The target is an archease domain-containing protein from Flavobacteriaceae, and the sequence used here may be just one domain of it. The site spans a helix rich in charged and polar residues, neighboring strands, and the loops around them.

Target sequence: MNVVQESRENGKKTTARARNRKRRGLYYGNPQKVYVKALPHTADVETKVYALTYKELFENNLRAMNNILKEGCGDAADHFDCLMRLDISSADPTNLLVDFLSEVLSLSYVQKALFCNIYFSELSNNRIEAQLYGKWIDGFDEEIKGVTYHEAYVKKNDDNIWESHIIFDI

The binder is a nanobody, which starts as: QVQLQESGGGLVQAGGSLRLSCAASGSISRFLSAGWYRQAPGKEREFVAAINRSGETDYADSVKGRFTISRDNAKNTVYLQMNSLKPEDTAVYYCAVIEWIKPVSYYWGQGTQVTVSS

The predicted pose of the binder on its target:
């Protein structure tokens, strides 16, 4: 996908130094499509994630984000260095997913930790109550500047599998 | 590429039991989750049950207490034990898995018919 984003200094296209924001396509789920080609430097990372359940969709998105930040989360860990609690409310599942990932990202930076394990005491279309289990780390492989709402979605796809799309600003 | 083979379907009287099996072509321990969906004629495929790598399970409300999902990593097989079967459980049952590879992938089996007569 060739999405052109322009910034304008004076409102005229011919005088703006437009920057094409390049995307790396990281598809998590159906392997049918990787539509973003790797470039030496990228400003965004796009993810597409699949799951059998709504809860697993959030867990798999967390795994995908952590894999960008630092490859090193195991599937299940018996030892954790810290525990954080979440309480998030949002208008719909798409906003909830973005808000969830944004909050975990913030906690990861503040705590200098990867939160690879989560327990949901509440997960609805509008609410998350959860415990995050984290391991302290020395640093991140990549820095994510933000989790964007741009082109974000959560839906059941044509196969009735949960599907999400999230763009991370790197 | 993952291949899934369902078996164990058939015709059973209401109140009876069946055990479905789903054999995978690769090590099942590497799947993030495995599960079962079902599709009755004229309806959309619907979620039945799932089990993740740590053994946590999830069920559709319509089957809770009657169906049990489990897995046997040594045999690379996921099972669905279906007890107290009702005519409403009549459907083609599909095995599904979510695999962690970049990108994350999902796969279906070919399905096995379950028919519950009155």
């Amino acid at each position: 996908m060739n999405v052109v984003q322009e910034s304008r200094e004076n409102g005229k296209k011919t005088t703006a130094r437009a920057r094409n924001r390049k995307r790396r396509g990281l598809y998590y789920g159906n392997p049918q499509k990787v539509y973003v080609k790797a470039l030496p430097h990228t400003a965004d990372v796009e993810t597409k994630v699949y799951a059998l359940t709504y809860k697993e969709l959030f867990e798999n998105n967390l795994r995908a984000m952590n894999n960008i930040l630092k490859e090193g989360c195991g599937d299940a860990a018996d030892h954790f260095d810290c525990l954080m609690r979440l309480d998030i409310s949002s208008a719909d599942p798409t906003n909830l997913l973005v808000d969830f990932l944004s909050e975990v990202l913030s906690l990861s930076y503040v705590q200098k930790a990867l939160f690879c394990n989560i327990y949901f005491s509440e997960l609805s279309n509008n609410r998350i109550e959860a415990q995050l289990y984290g391991k302290w780390i020395d640093g991140f492989d990549e820095e994510i500047k933000g989790v964007t709402y741009h082109e974000a979605y959560v839906k059941k796809n044509d196969d009735n599998i949960w599907e999400s799309h999230i763009i991370f600003d790197i | 590429q993952v291949q899934l083979q369902e078996s164990g379907g058939g015709l059973v009287q209401a109140g009876g039991s069946l055990r479905l099996s789903c054999a995978a072509s690769g090590s099942i321990s590497r799947f993030l989750s495995a599960g079962w969906y079902r599709q009755a004629p004229g309806k959309e495929r619907e979620f039945v049950a799932a089990i993740n790598r740590s053994g946590e399970t999830d069920y559709a409300d319509s089957v809770k207490g009657r169906f049990t999902i489990s897995r046997d990593n040594a045999k690379n097989t996921v099972y669905l034990q279906m007890n107290s079967l009702k005519p409403e459980d009549t459907a083609v049952y599909y095995c599904a898995v979510i695999e962690w590879i970049k990108p994350v992938s999902y796969y279906w089996g070919q399905g096995t018919q379950v028919t519950v007569s009155s």

All structures and binding outcomes here are computational predictions, and none comes from an experiment. Residues are numbered sequentially along each chain, without an antibody numbering scheme. Mutations are always in the binder, whose three binding loops are called CDRs, and each candidate builds on the best design so far and is compared with it.

## Candidate 1: G35K

Q: Gly35 in CDR1 only grazes the target's Leu52. What happens when G35K puts a lysine there?

A: Predicted affinity is far lower, and no convincing bound arrangement emerges. Glycine has no side chain, so a likely explanation is that lysine finds too little room and brings a charge up against a hydrophobic residue. Gly35 stays.

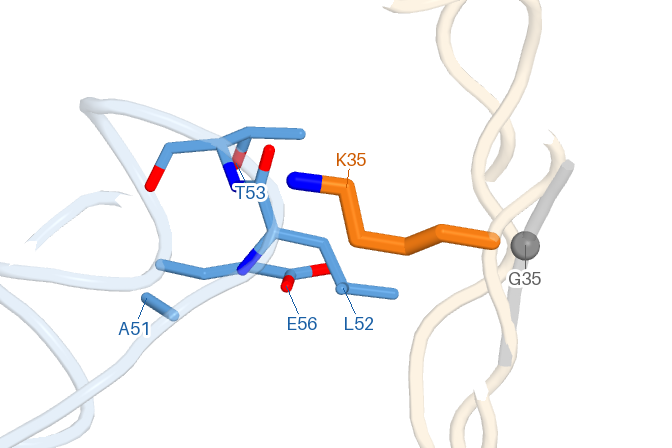
G35K laid onto the earlier pose, with the old residue in gray, the new side chain in orange, and target residues Ala51, Leu52, Thr53 and Glu56 in blue. In every panel, a dashed line is a polar contact in that particular model; the discussion ignores those that don't recur across predictions.

## Candidate 2: G35R and E56W

Q: The binder's Gly35 lies at the edge of target Leu52, while its Glu56, in CDR2, forms a salt bridge with target Lys55 close to the like-charged Glu59. How do G35R and E56W fare together?

A: The pair is computed to be highly unfavorable. The nanobody cannot be placed reliably on the target. Arginine plausibly has the same trouble fitting as lysine, though the tryptophan may contribute too. Neither is kept.

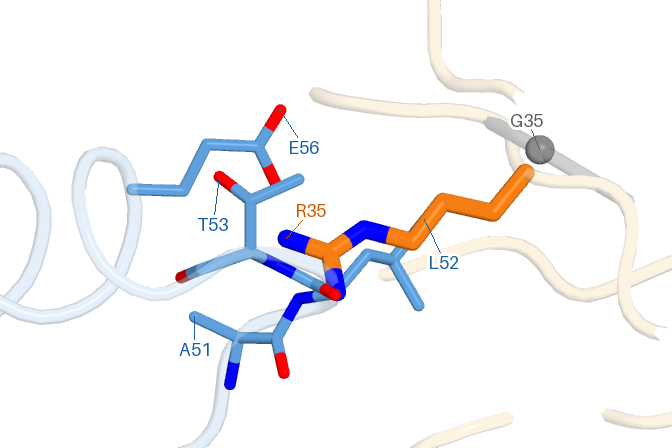
G35R overlaid on the earlier pose, near target Ala51, Leu52, Thr53 and Glu56.

## Candidate 3: V104L and S105Y

Q: In CDR3, Val104 rests on target Tyr28 and makes backbone hydrogen bonds with Tyr27 and Gly29. Its neighbor Ser105 bonds to target Gly29 and touches Pro31. What do V104L and S105Y do?

A: This candidate is expected to be a much weaker binder and is dropped. Leu104 lies against target Tyr28 and Gly29, with its backbone now bonded to Asn30, and Tyr105 retains only the contact with target Pro31. Farther away, binder Leu32 and Arg53 lose their packing against target Arg63 and Asp75, respectively. The larger side chains may disturb how the whole nanobody sits.

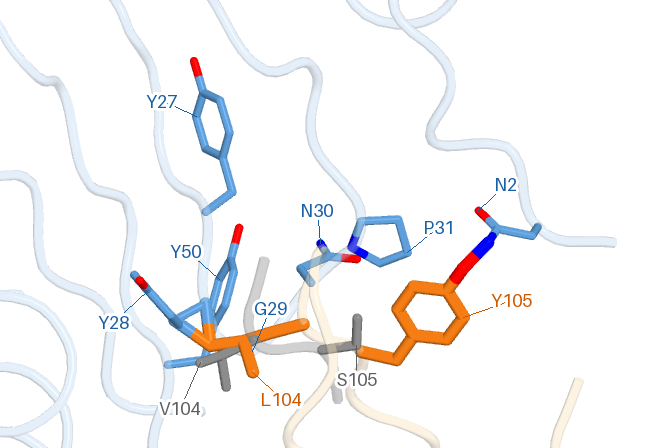
V104L and S105Y beside the target stretch from Tyr27 to Pro31.

## Candidate 4: P103Y

Q: Pro103 in CDR3 leans on the target's Tyr27. What comes of P103Y?

A: The mutation is predicted to be harmless, with no real gain. Tyr103 meets the same target tyrosine, which suggests that either ring can provide this contact. The starting design remains the best so far.

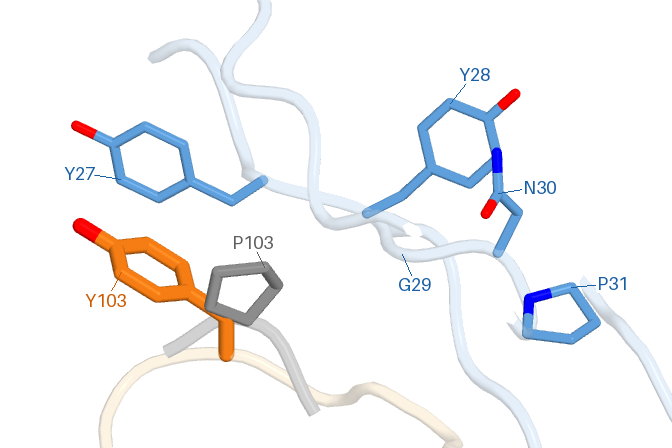
P103Y with target Tyr27, Tyr28, Gly29, Asn30 and Pro31.

## Candidate 5: D58N and V104I

Q: Asp58 in CDR2 touches target Thr53, and the binder's Val104 runs along target Tyr27 to Gly29. What is the effect of D58N with V104I?

A: Predicted affinity is higher, and both mutations are carried forward. Asn58 still touches target Thr53, but the binder shifts, and Ile104 now sits against target Val49 and Asn60 in place of valine's partners. Isoleucine may suit this new position, or removing a negative charge near the target's acidic helix residues may help. The pair does not reveal which matters.

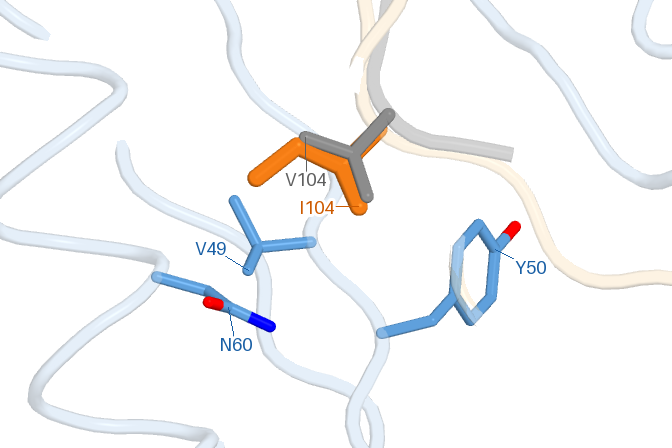
V104I near target Val49, Tyr50 and Asn60, with the old binder laid onto the new pose.

## Candidate 6: K102H

Q: Lys102 in CDR3 makes only glancing contact with target Asn67. Does K102H change anything?

A: Predicted affinity is about the same, so lysine stays. His102 hydrogen-bonds to target Asn67 and rests against Leu26. These added contacts bring no clear benefit, perhaps because they only repay the cost of displacing water and ordering the loop.

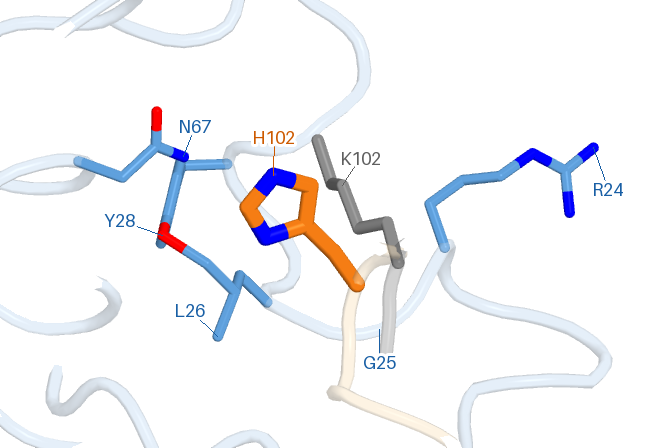
K102H with target residues including Leu26, Tyr28 and Asn67.

## Candidate 7: R53Q and I98M

Q: Arg53 in CDR2 forms a salt bridge with target Asp75 but lies near the target's positive Arg63. Ile98 in CDR3 covers target Tyr50, Ala51 and Leu52. How does the design respond to R53Q and I98M?

A: The combination is computed to be unfavorable and is set aside. Gln53 loses the salt bridge and just brushes target Arg63. Met98 reaches the same residues as isoleucine, but the binder moves, and its Tyr37 loses a hydrogen bond to the backbone of target Asn160. Either the lost charge pair or methionine's different shape could be responsible.

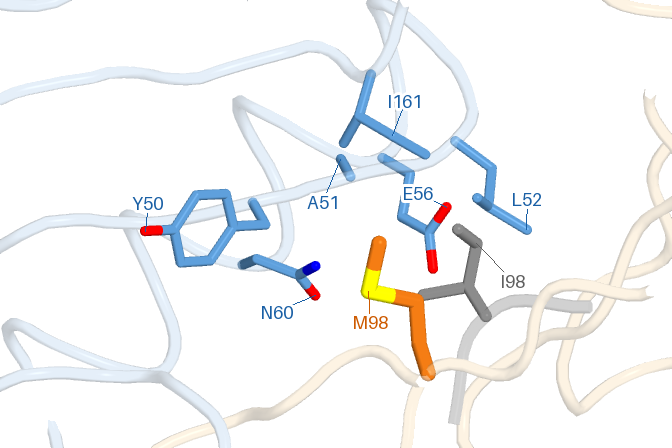
I98M among target residues including Tyr50, Ala51 and Leu52.

## Candidate 8: I98Q and W100V

Q: The binder's Ile98 sits on target Tyr50 to Leu52, and its Trp100 lies across Arg63, Ala64 and Asn67 of the target helix. What follows from I98Q and W100V?

A: They are predicted to be very harmful, leaving no dependable model of the complex. Glutamine makes a hydrophobic contact polar, and valine offers far less surface than tryptophan. Either change could undermine the packing of CDR3, and both are discarded.

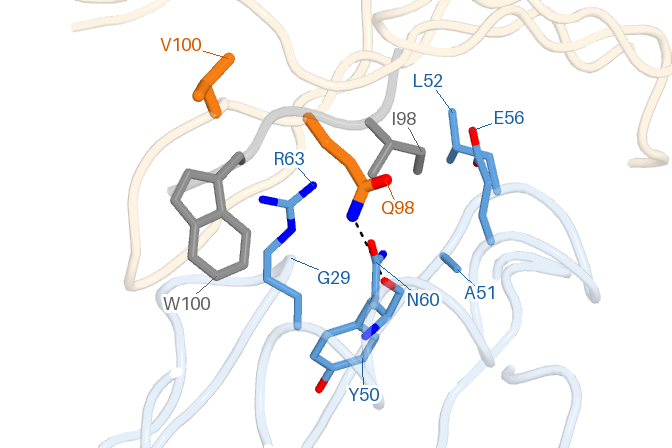
I98Q and W100V with target Tyr50, Ala51, Leu52, Asn60 and Arg63.

## Candidate 9: E99T

Q: Glu99 in CDR3 has no lasting contact with the target. What does E99T do?

A: The mutation is predicted to be helpful and joins the best design so far. Thr99 has no steady partner either, so direct contacts do not explain the gain. Binder Arg53 is no longer close to the like-charged target Arg63, and threonine might also favor a useful loop shape between the binder's Ile98 and Trp100.

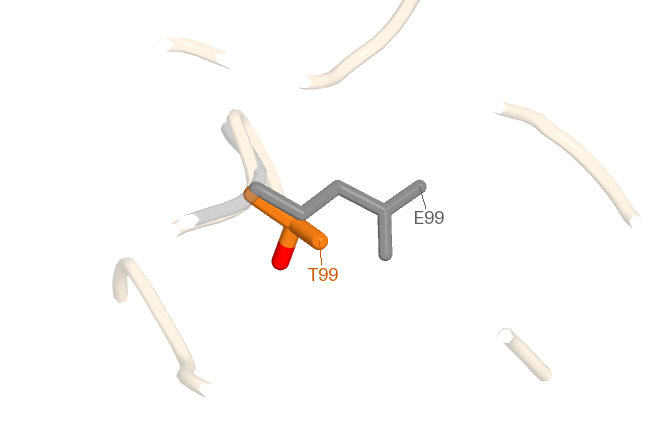
E99T, with no target residue near enough to be drawn.

## Candidate 10: G35W and I98L

Q: Binder Gly35 skims target Leu52, which binder Ile98 also contacts along with Tyr50 and Ala51. What happens with G35W and I98L?

A: The result is expected to be a far weaker binder, and it is not kept. No well-defined complex is predicted. Tryptophan is uncharged, so bulk alone may be a problem at position 35, although the leucine prevents a clean conclusion.

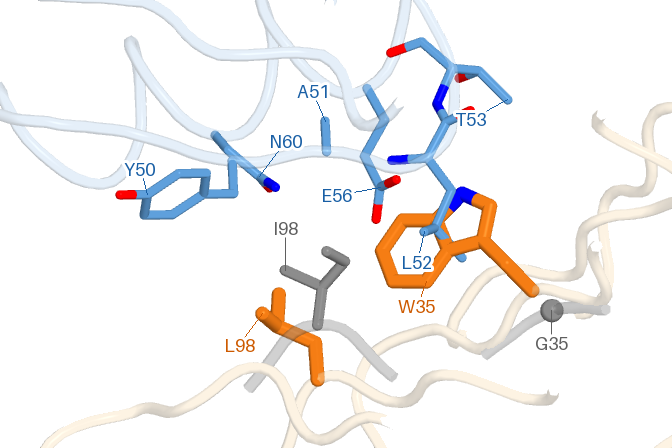
G35W and I98L laid onto the earlier pose, by target Tyr50 to Thr53, Glu56 and Asn60.

## Candidate 11: S33K and Y106K

Q: Ser33 in CDR1 hydrogen-bonds to the target's Glu56. Tyr106 in CDR3 nestles among target Tyr50, Asp159 and Ile161, bonding to Asn157 and Asp159. How do S33K and Y106K perform?

A: Predicted affinity is much lower, and the binder finds no trustworthy placement. Although each position has an acidic target residue nearby, a long, flexible lysine probably cannot reproduce serine's short hydrogen bond or tyrosine's flat packing surface. Both original residues stay.

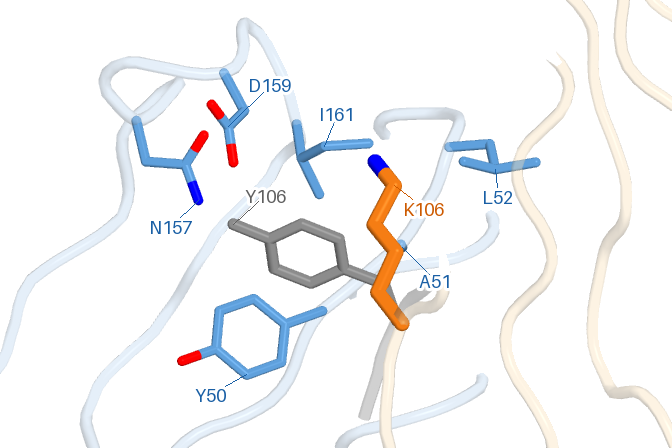
Y106K overlaid on the earlier pose, near target Tyr50, Asn157, Asp159 and Ile161.

## Candidate 12: K102G

Q: In the best design so far, Lys102 now forms a salt bridge with target Glu71. What happens when K102G removes the side chain?

A: The change is computed to be favorable and is carried forward. Gly102 has no persistent target contact, but binder Trp100 gains one with target Gly74, even as binder Arg53 returns to the vicinity of target Arg63. Glycine may let the loop turn in a way that lysine and histidine do not, outweighing the lost salt bridge.

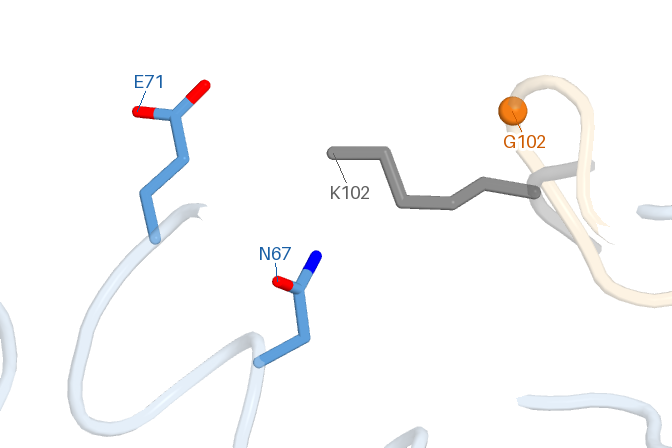
K102G with target Asn67 and Glu71.

## Candidate 13: E56D

Q: The binder's Glu56 pairs with target Lys55 while sitting near target Glu59. What does shortening it with E56D do?

A: It is computed to be neutral, and glutamate is retained. The binder repositions, and Asp56 makes no steady contact. Losing an attraction and a repulsion together may roughly cancel out.

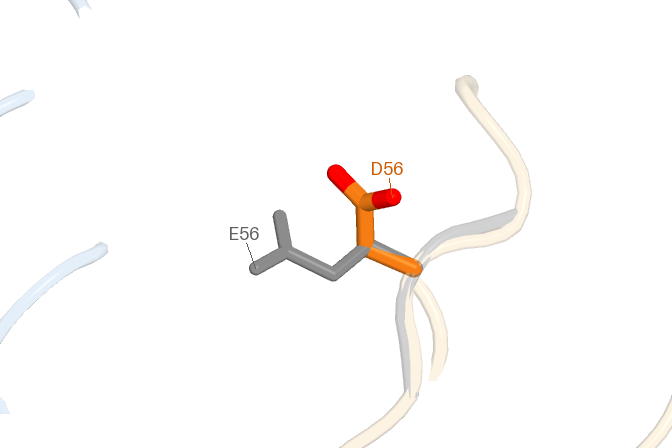
E56D with the old binder laid onto the new pose and no target residue close enough to draw.

## Candidate 14: G35D

Q: Binder Gly35 still only just reaches target Leu52. How does a short, acidic side chain fare in G35D?

A: It is predicted to be strongly harmful, with no credible bound structure. Aspartate and lysine are each unfavorable on their own despite opposite charges, which points to limited space, the cost of burying a charge, or both. Glycine stays.

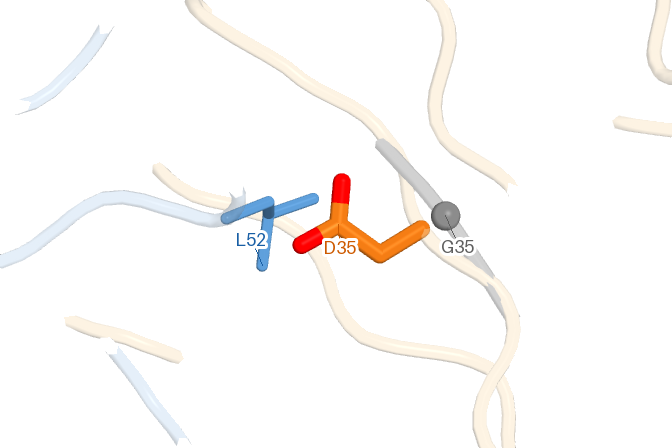
G35D laid onto the earlier pose beside target Leu52.

## Candidate 15: I104L and Y106M

Q: Binder Ile104 touches target Asn60. Binder Tyr106 packs against target Tyr50, Asp159 and Ile161 and hydrogen-bonds to Asn157 and Asp159. What comes of I104L and Y106M?

A: Predicted affinity is lower, so neither is adopted. Leu104 keeps the contact with target Asn60, while Met106 holds only target Tyr50 and Ile161. The binder shifts, and its Trp108 also loses a hydrogen bond to target Asp159. The missing polar contacts are a likely cause, though leucine may share the blame.

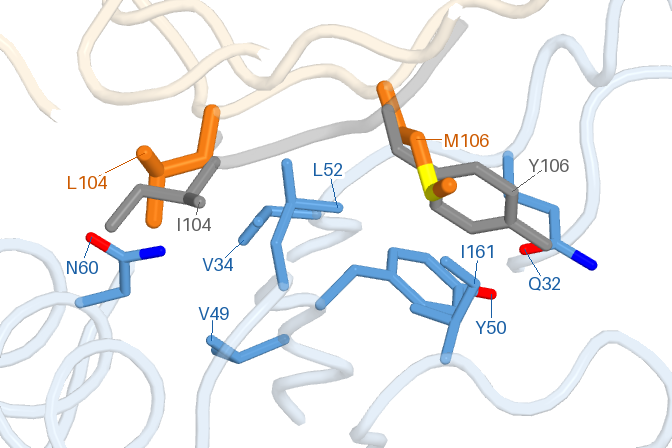
I104L and Y106M near target Tyr50, Asn60 and Ile161, with the old binder laid onto the new pose.

## Candidate 16: I104M and Y106H

Q: With binder Ile104 on target Asn60, and binder Tyr106 reaching from target Tyr50 to Asn157 and Asp159, what do I104M and Y106H do?

A: This candidate is expected to be a weaker binder and is left behind. Met104 touches target Val49, Tyr50 and Asn60, and binder Trp100 trades target Gly74 for Ala64. His106 meets target Tyr50 and Ile161 without tyrosine's hydrogen bonds. Histidine is probably too short to make them, although its effect cannot be separated from methionine's.

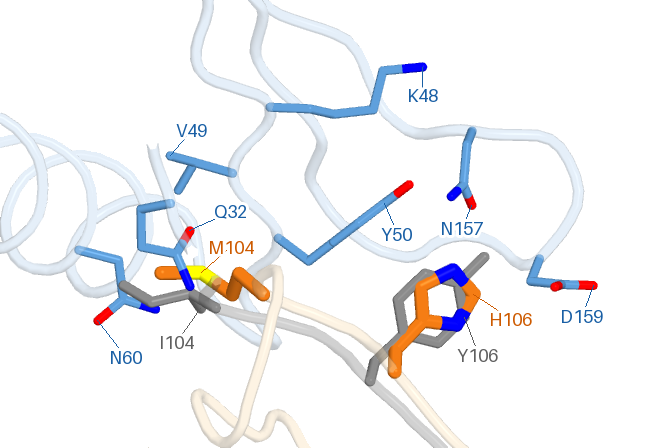
I104M and Y106H with target Val49, Tyr50, Asn60, Asn157 and Asp159.

## Candidate 17: P103F and I104L

Q: Binder Pro103 now rests on target Gln32, next to binder Ile104 on target Asn60. What is the effect of P103F with I104L?

A: The pair is computed to be very unfavorable and is rejected. Phe103 finds no steady partner, Leu104 contacts target Val49 and Asn60, and binder Trp100 loses target Gly74. Proline may support the loop's present shape. However, tyrosine is tolerated there in the starting design, so any such role depends on context, and leucine could also contribute.

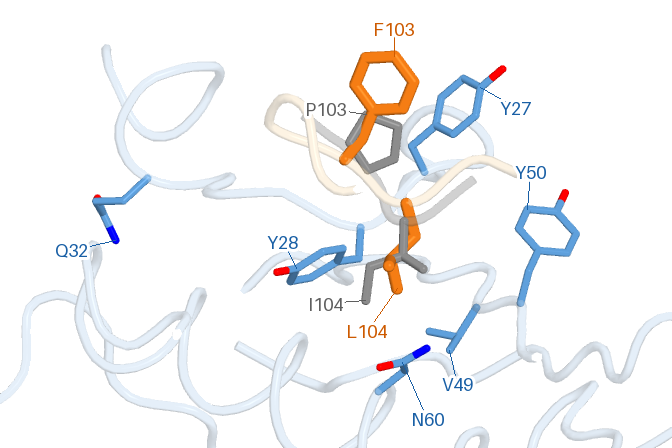
P103F and I104L with target residues including Gln32, Val49 and Asn60.

## Candidate 18: S33N and P103T

Q: Binder Ser33 hydrogen-bonds to target Glu56, and binder Pro103 touches target Gln32. How do S33N and P103T turn out?

A: Together they are predicted to be harmful, and neither is kept. The binder shifts, with Asn33 packing against target Leu52 and Glu56 and bonding to Glu56 and Asn60, while Thr103 meets target Thr15. The added contacts do not explain the decline, which might reflect crowding at position 33 or a looser CDR3.

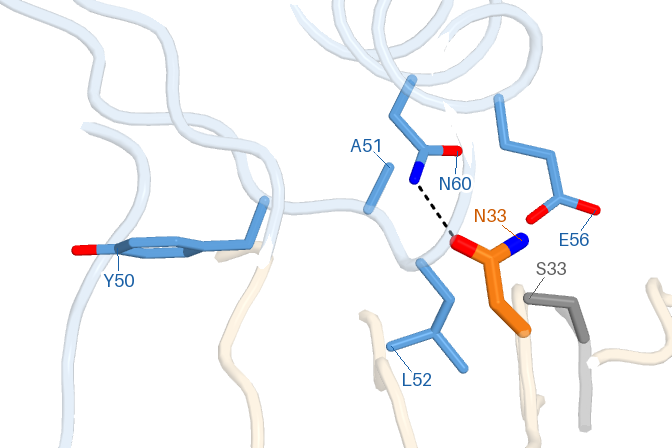
S33N near target Tyr50, Ala51, Leu52, Glu56 and Asn60.

## The resulting design

The best design overall is candidate 12, which carries D58N, E99T, K102G and V104I. Its predicted affinity is far higher than that of the starting nanobody, and its interface is modelled with confidence.

Final sequence: QVQLQESGGGLVQAGGSLRLSCAASGSISRFLSAGWYRQAPGKEREFVAAINRSGETNYADSVKGRFTISRDNAKNTVYLQMNSLKPEDTAVYYCAVITWIGPISYYWGQGTQVTVSS

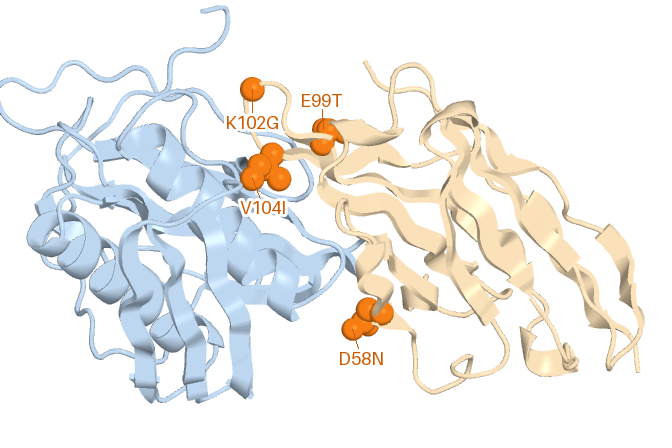
The whole final complex, with the target in pale blue, the binder in pale orange, and side chains that differ from the start as orange spheres.

## What this target wants

The predictions favor hydrophobic packing on the target's Tyr50 to Leu52, supplied by binder Ile98, with aromatic residues on either side. Binder Trp100 lies across target Arg63 and Asn67, while binder Tyr106 combines ring packing with hydrogen bonds to target Asn157 and Asp159. These positions change only in paired mutations, so their individual importance is inferred. The framework's Tyr37, Arg45, Phe47 and Trp108 extend the modelled interface but are untested.

Around this core, the favored binder keeps a small hydrogen-bonding Ser33 facing target Glu56 and a positive Arg53 facing target Asp75. Its Asn58 and Ile104 are favored as a pair. Thr99 and Gly102 in CDR3 are each predicted to help without steady target contacts, possibly by shaping the loop, and proline is the safer choice at 103 in that setting.

The predictions argue against charged or bulky replacements for binder Gly35, against giving up the large aromatics at 100 and 106, and against adding lysines simply because the target has acidic residues nearby. Leucine at 104 also deserves caution, since every pair containing it is computed to be unfavorable.